Researcher: The target is an ACT domain-containing protein from Pelorhabdus rhamnosifermentans: MKEQLCMIVENQPNVLLRVFRLLARYGLNVDSLSVISTPDRRLLEITLIAEEESVNQQLVKMLHKLIEVVEVKLTGNQVFQKI

The starting nanobody, numbered sequentially along its chain, is: EVQLQASGGGLVQAGGSLRLSCAASGRTSNLLQTAWFRQAPGKEREFVTAISLSDGWTSYTDSVKGRFTISRDNAKNTVYLEMNSLKPEDTAVYYCATGRTVSKYEPYDESKYDYWGQGTQVTVSS

Structure prediction before any mutation:
């Protein structure tokens, strides 16, 4: 089963490096990853898809502790449809 | 889906205490934050307190700080609200709400909560 994790982070220097280093530390096997800036470019919307069992409360806890991370959302066990 | 059962309300004298419970059942593994809201007759629903289910961080509205304590028992999928030094203005229906979003700065935003309990009445007499 796949899980989607969405994050809103402040667009600060090296924030992507800090996020990705944390993901790698927790051994997350990412199927897909997108990073899109908001229209005002102050925030980044990060969406990743990975195996459900690898996206857990400990990972969310550590991501939420990063000062730049404003919000973390899990979308649940859903089958994603291609458009 | 997730079902929430709020309980523990009742009638209490001013200065008294109550403990509310919010038990979650169903697909609870992805829940990240739980909050209590309240609605007094004729008023809009307002934020009371929230707890992050992942790290235990808490937030309280100013009027309840020092009197109310939110806590969690993740093993039982239950969040508690200990209410002490109750005042008549605390009289309301108390709703618990939970969801798959944890937000540092806007725990009061009702749109962050996907599932809502039916509420439990708290009445504080003078």
């Amino acid at each position: 089963m796949k899980e989607q994790l969405c994050m809103i982070v402040e667009n600060q220097p090296n924030v992507l490096l800090r996020v990705f280093r944390l993901l790698a530390r927790y051994g997350l096997n990412v199927d897909s990853l997108s990073v899109i800036s908001t229209p005002d470019r102050r925030l980044l919307e990060i969406t990743l898809i990975a195996e459900e069992e690898s996206v857990n409360q400990q990972l969310v806890k550590m991501l939420h502790k990063l000062i730049e991370v404003v919000e973390v959302k899990l979308t649940g066990n859903q089958v994603f449809q291609k458009i | 889906e997730v079902q929430l059962q709020a309980s523990g309300g009742g009638l209490v004298q001013a200065g008294g205490s109550l403990r509310l419970s919010c038990a979650a059942s169903g697909r609870t593994s992805n829940l990240l934050q739980t909050a209590w809201f309240r609605q007094a007759p004729g008023k809009e629903r307002e934020f009371v307190t929230a707890i992050s289910l992942s790290d235990g961080w808490t937030s309280y509205t100013d009027s309840v700080k020092g009197r109310f304590t939110i806590s969690r028992d993740n093993a039982k999928n239950t969040v508690y609200l200990e209410m002490n030094s109750l005042k008549p203005e605390d009289t309301a229906v108390y709703y618990c709400a939970t969801g798959r979003t944890v937000s540092k700065y806007e725990p009061y935003d009702e749109s962050k909560y996907d599932y809502w309990g039916q509420g439990t009445q708290v009445t504080v007499s003078s």

Modeller: Every structure and effect on binding here is a model's prediction, not a measurement.

Researcher: Would Leu32→Pro in the nanobody's CDR1, with Leu53→Thr in CDR2, disrupt binding?

Modeller: Yes, binding is predicted to suffer. Leu32 rests against the target's Val60 and Leu74, while Leu53 only grazes its Gln57. The variant has no reliable placement. Proline may spoil that hydrophobic fit or bend the loop, but the two substitutions cannot be judged separately.

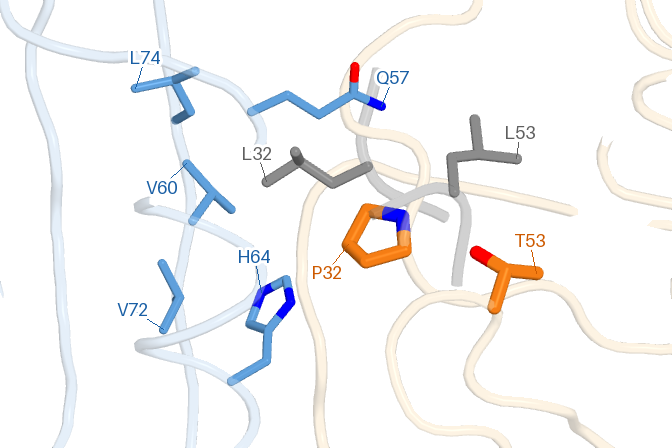
Leu32→Pro and Leu53→Thr near target Gln57, Val60 and Leu74, with old side chains gray, new ones orange and target residues blue. Only one of the repeated predictions is pictured each time, with dashes for its possible hydrogen bonds; the description keeps to bonds found in a majority of the models.

Researcher: Is Val102→Ile, in CDR3, an improvement?

Modeller: No, it's a predicted step backward. Val102 pairs its backbone with the target's strand at Val72 and nestles against that residue and His64. With isoleucine the pose becomes uncertain, suggesting little room for even one more carbon.

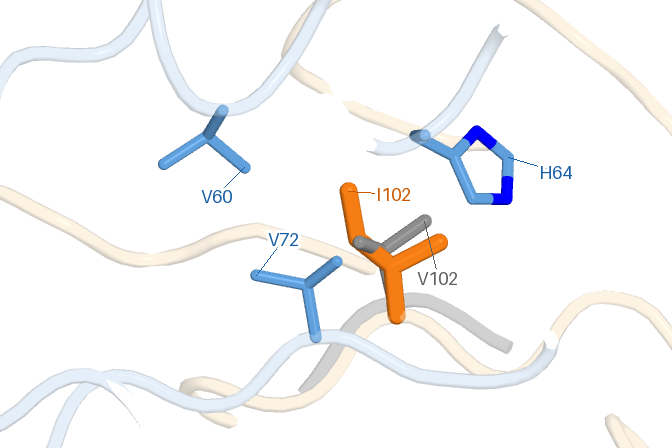
Val102→Ile beside target Val60, His64 and Val72.

Researcher: Would you expect Leu31→Asn in CDR1, with Ser103→Val in CDR3, to help engage the target?

Modeller: No, the pair should hinder engagement. Leu31 hydrogen-bonds through its backbone to the target's Gln57, and Ser103 lies against its Glu71. The model cannot settle on a complex, and this trial doesn't show which substitution is responsible.

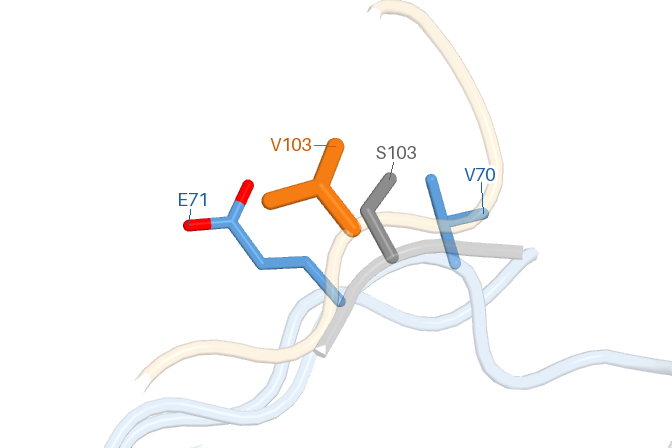
Ser103→Val beside target Val70 and Glu71.

Researcher: Would Leu31→Arg disrupt binding?

Modeller: Yes, weaker binding is predicted, with no dependable pose. Arginine could make the same backbone bond to the target's Gln57, so that contact doesn't explain the loss.

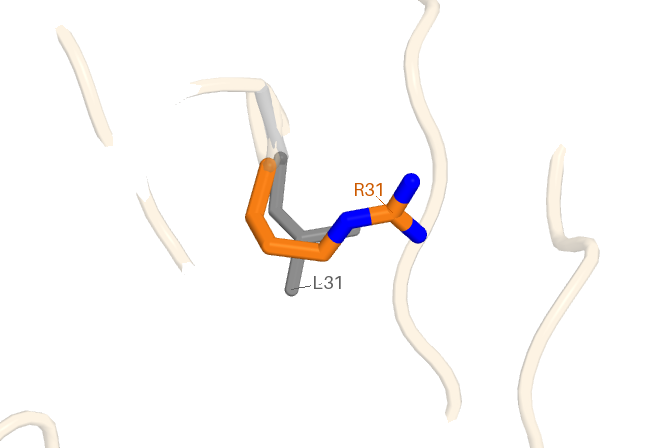
Leu31→Arg, with no target residue close enough to draw.

Researcher: Is Leu31→Asn an improvement on its own?

Modeller: No, it's a computed setback, again without a clear pose. Two different polar replacements fare badly, so leucine's hydrophobic side chain may help shape CDR1. The earlier loss therefore need not have come from Ser103→Val.

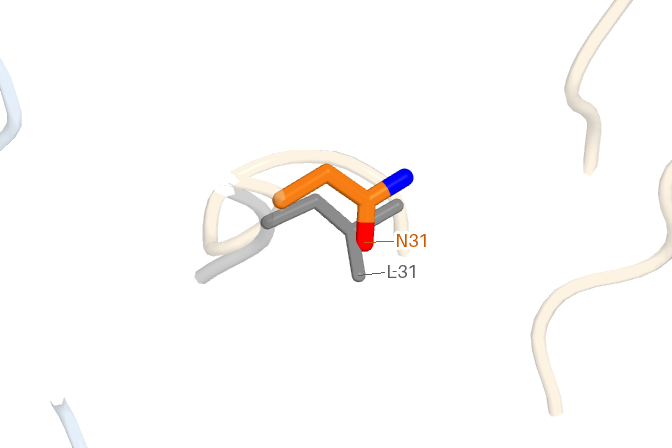
Leu31→Asn, with no target residue within drawing range.

Researcher: Would you expect Tyr105→Arg, in CDR3, to help?

Modeller: Yes, it should help, and it enters the working design. Tyrosine leans on the target's Val70. Arginine keeps that contact and reaches its Glu10 to form a salt bridge. The charge pairing plausibly outweighs the hydrogen bonds lost at the nanobody's Asn30 and Lys104.

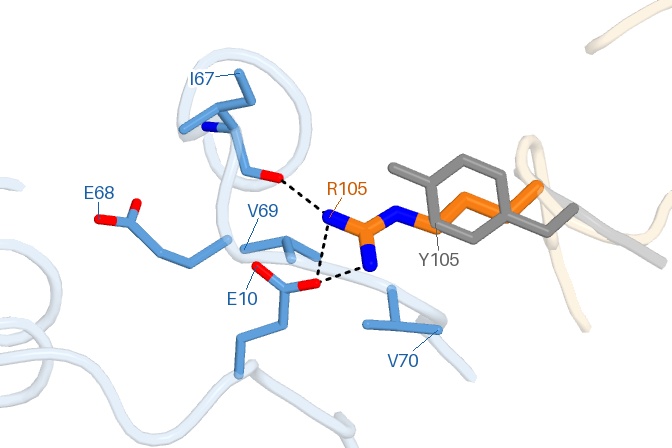
Tyr105→Arg near target Glu10, Ile67 and Val70.

Researcher: Would Leu31→Asp, with Thr101→Leu in CDR3, disrupt binding?

Modeller: Yes, severely, by the prediction. Thr101 sits against the target's Glu71 and Lys73, and Leu31 supplies the backbone bond to its Gln57. No credible complex emerges. Another polar residue at 31 is suspect, but leucine at 101 could also contribute.

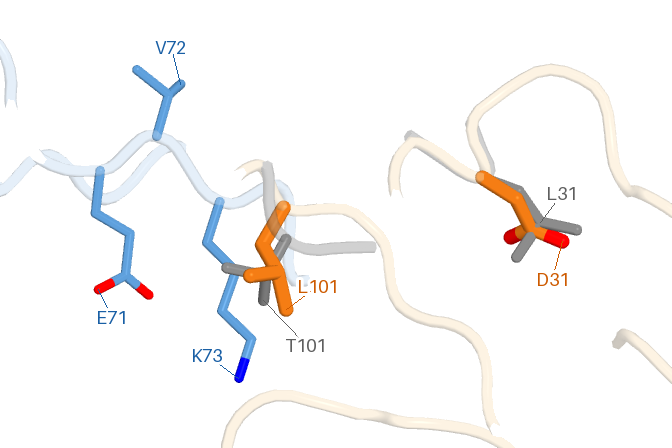
Thr101→Leu and Leu31→Asp, with target Glu71, Val72 and Lys73.

Researcher: Is Ser54→Glu, in CDR2, an improvement over the working design?

Modeller: No, it's a large predicted step backward. Ser54 fits against Gln57 and Lys61 on the target's helix. Glutamate might seem a natural partner for that lysine, yet the pose becomes unreliable. The spot may be too tight for a longer, charged side chain.

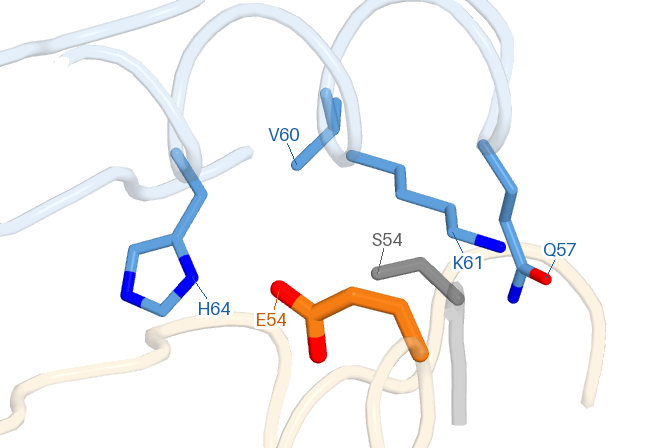
Ser54→Glu beside target Gln57, Lys61 and His64.

Researcher: Would you expect Lys112→Leu, in CDR3, to help?

Modeller: No, predicted engagement seems unaffected, so lysine stays. It forms a salt bridge with the target's Glu71, which leucine hardly reaches. The bridge appears dispensable, perhaps because exposed charges are nearly as well satisfied by water.

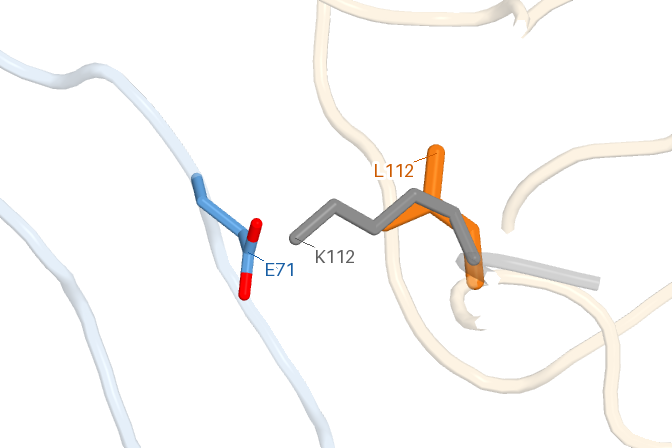
Lys112→Leu near target Glu71.

Researcher: Would Asn30→Arg in CDR1, with Arg100→His in CDR3, disrupt binding?

Modeller: No, modelled binding looks undisturbed, though no better, and neither is kept. Arg30 retains asparagine's contact with the target's Leu74 and adds a salt bridge to its Glu3. His100 preserves arginine's backbone pairing and packing with Leu74. Both may be neutral, or a gain may cancel a loss.

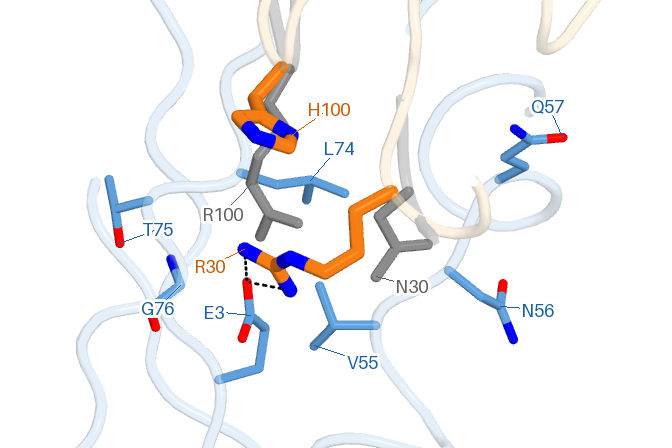
Asn30→Arg and Arg100→His near target Glu3, Gln57 and Leu74.

Researcher: Is Asn30→Arg with Ser103→Thr an improvement?

Modeller: Yes, a predicted improvement, and both join the working design. Arg30 now bridges to the target's Glu3 and Glu52 and hydrogen-bonds to the backbone of Glu52 and Val55, all beyond what asparagine offers. Thr103 keeps serine's contact with the target's Glu71 and adds a hydrogen bond. Both suit their acidic neighbours, so neither gets sole credit.

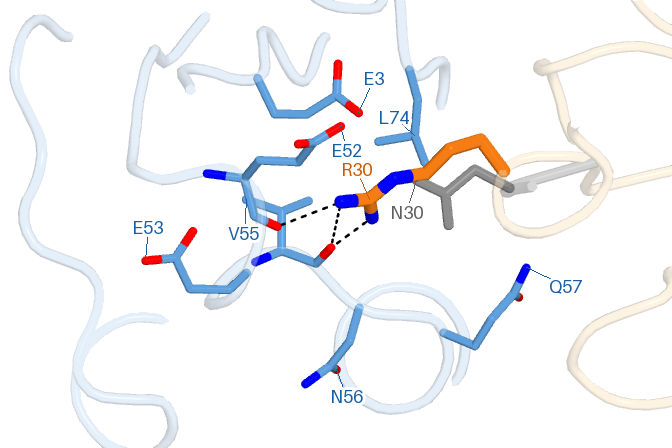
Asn30→Arg among target Glu3, Glu52, Val55 and Leu74.

Researcher: Would you expect Lys104→Ile with Arg105→Ala, both in CDR3, to help?

Modeller: No, they should greatly hinder engagement. Lys104 donates hydrogen bonds to the target's backbone at His64, Leu66 and Val69, where a helix gives way to a loop, and Arg105 covers its Val70. The variant cannot be placed with confidence. Isoleucine's side chain has no donor and alanine has little reach, so either could be costly.

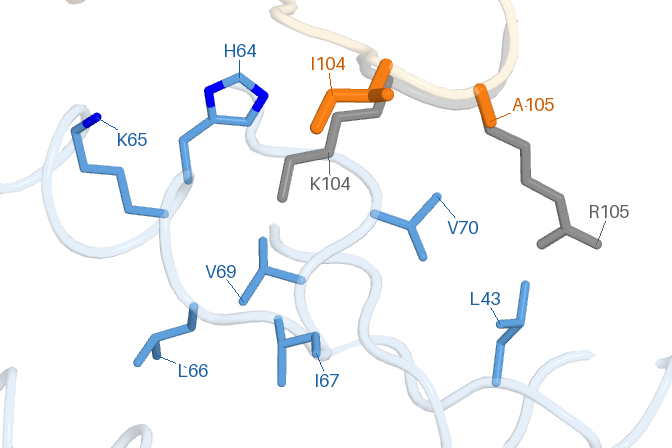
Lys104→Ile and Arg105→Ala near target His64, Leu66, Val69 and Val70.

Researcher: Would Val102→His disrupt binding?

Modeller: Yes, binding is expected to weaken. Histidine keeps the backbone pairing with the target's Val72 and gains hydrogen bonds to its His64, but gives up valine's packing on Val72. The nanobody's Leu31, Asp55 and Lys104 each lose a hydrogen bond too. As with isoleucine, extra bulk seems to fit poorly.

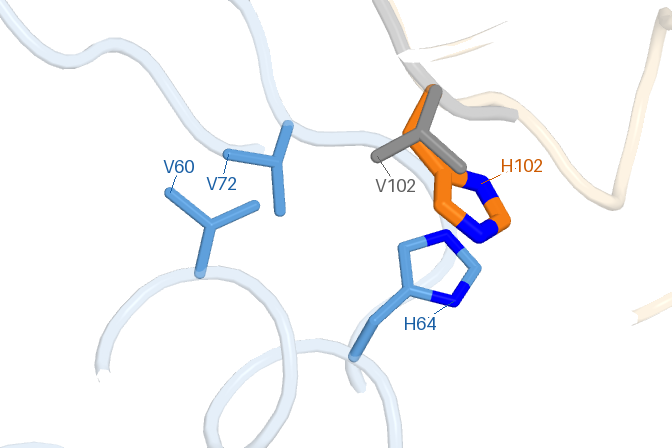
Val102→His beside target Val60, His64 and Val72.

Researcher: Is Arg30→Gly an improvement?

Modeller: No, it's a major predicted setback. Glycine abandons the salt bridges to the target's Glu3 and Glu52 and the hydrogen bonds to its backbone, and scarcely meets Leu74. It may also loosen the loop. This supports Arg30 as an anchor, though the comparison is with glycine rather than the original asparagine.

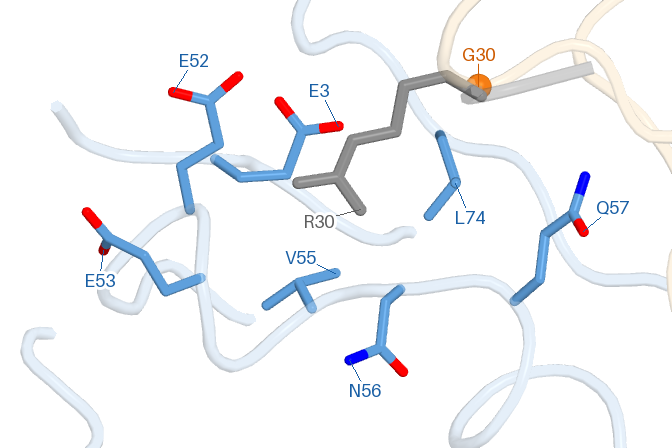
Arg30→Gly near target Glu3, Glu52, Val55 and Leu74.

Researcher: Would you expect Thr101→His to help?

Modeller: No, it should hinder engagement badly. Threonine lies across the target's Glu71 and Lys73, between two nanobody residues that pair with that strand. Histidine leaves the pose unresolved, perhaps because a compact, beta-branched residue better supports the extended backbone.

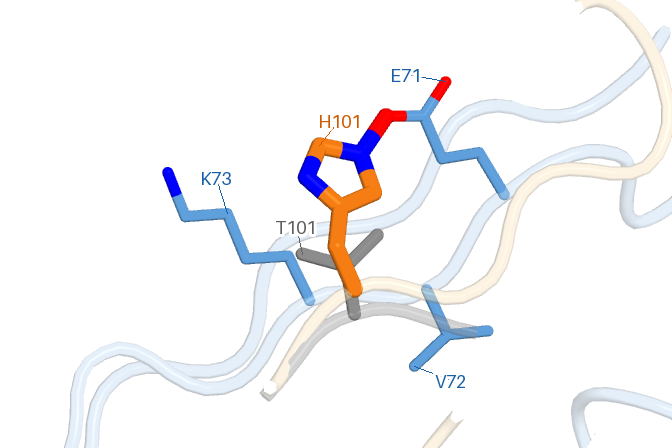
Thr101→His beside target Glu71, Val72 and Lys73.

Researcher: Would Thr101→Glu disrupt binding?

Modeller: Yes, the model predicts heavy disruption and finds no convincing arrangement. Glutamate could attract the target's Lys73 but repel its Glu71. Charge alone wouldn't explain histidine's result, however. Every replacement tried here is larger than threonine and lacks its beta branch, which points to shape.

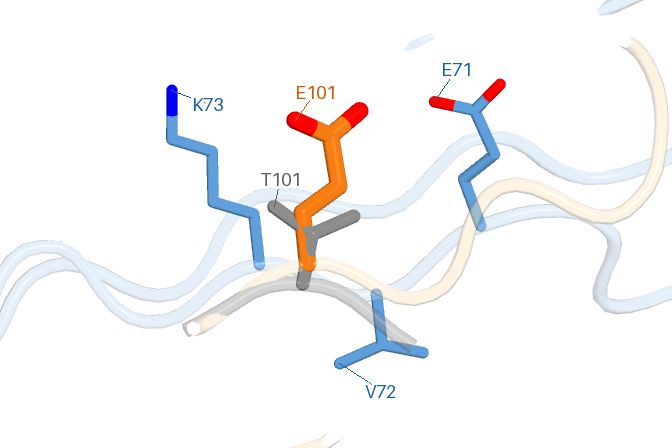
Thr101→Glu beside target Glu71, Val72 and Lys73.

Researcher: Is Trp57→Ser, in the nanobody's CDR2, an improvement?

Modeller: Yes, a large predicted improvement, and it is carried forward. Tryptophan has no stable contact with the target, and serine only brushes its His64, so local contacts don't explain the gain. Elsewhere, the nanobody's Lys104 settles against target Val69, and its Arg105 regains the Glu10 salt bridge, which had lapsed. Removing the bulky ring may let the loops seat better.

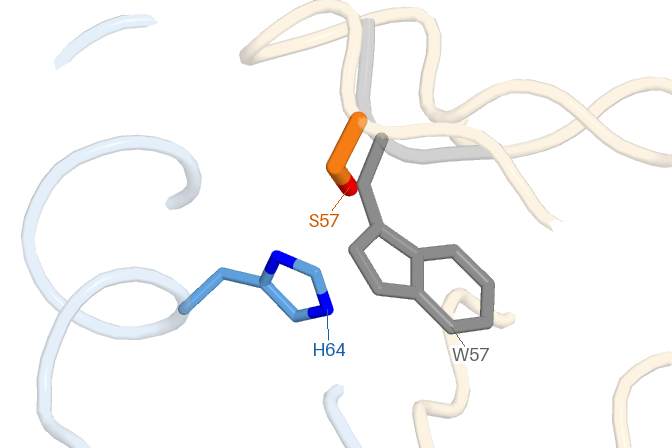
The nanobody's Trp57→Ser near target His64.

Researcher: Would you expect Asp114→Glu, in CDR3, to help?

Modeller: No, it should hinder engagement, so aspartate stays. Neither residue makes lasting contact with the target, yet the nanobody's Asp55 loses its hydrogen bond to target His64, and its Arg100 loses a salt bridge to target Glu3. The effect looks indirect, possibly through the shape of CDR3.

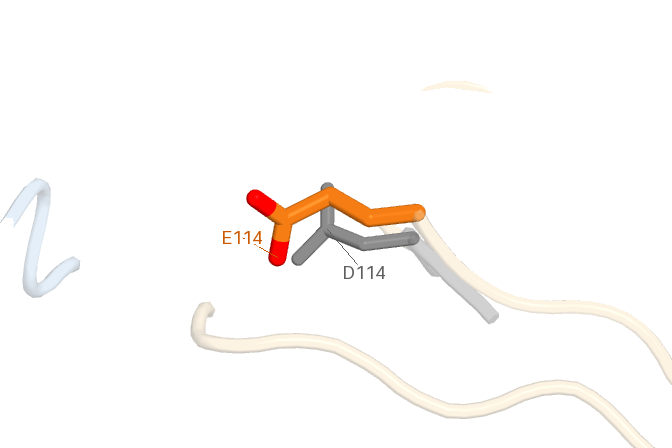
Asp114→Glu, with no target residue near enough to show.

Researcher: Which design comes out best overall?

Modeller: The one carrying Asn30→Arg, Trp57→Ser, Ser103→Thr and Tyr105→Arg. It is predicted to bind far better than the start, with a confidently modelled interface.

Its sequence is: EVQLQASGGGLVQAGGSLRLSCAASGRTSRLLQTAWFRQAPGKEREFVTAISLSDGSTSYTDSVKGRFTISRDNAKNTVYLEMNSLKPEDTAVYYCATGRTVTKREPYDESKYDYWGQGTQVTVSS

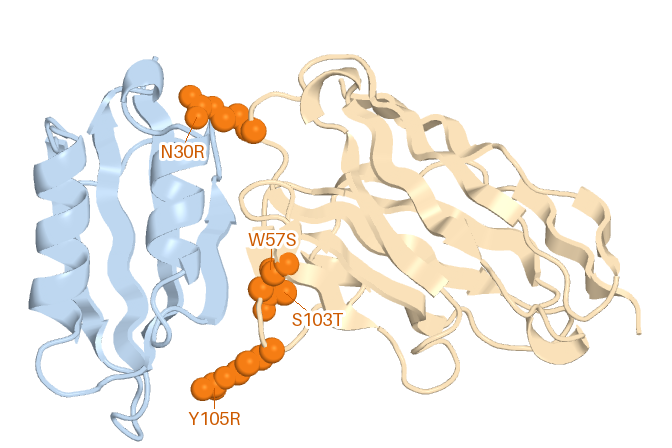
The final complex, with the target pale blue, the nanobody pale orange and side chains that differ from the start as orange spheres.

Researcher: What does this target want from a binder?

Modeller: The predictions favor a CDR3 whose backbone at 100, 102 and 104 pairs with the target's Leu74, Val72 and Val70. Along that stretch they prefer compact, beta-branched side chains: threonine at 101, valine at 102 and, less certainly, threonine at 103. Lysine at 104 suits the target's backbone oxygens around Leu66.

On either flank, they favor arginine reaching the target's acidic residues, from 30 to Glu3 and Glu52 and from 105 to Glu10. Leucine is preferred at 31 and probably at 32, which covers the target's Val60 and Leu74. Small serines suit CDR2 positions 54 and 57, while the salt bridge from 112 seems optional.

They argue against extra bulk at 101 or 102, polar residues at 31, glycine at 30, and glutamate at 54 or 114, even though 114 makes no steady contact with the target.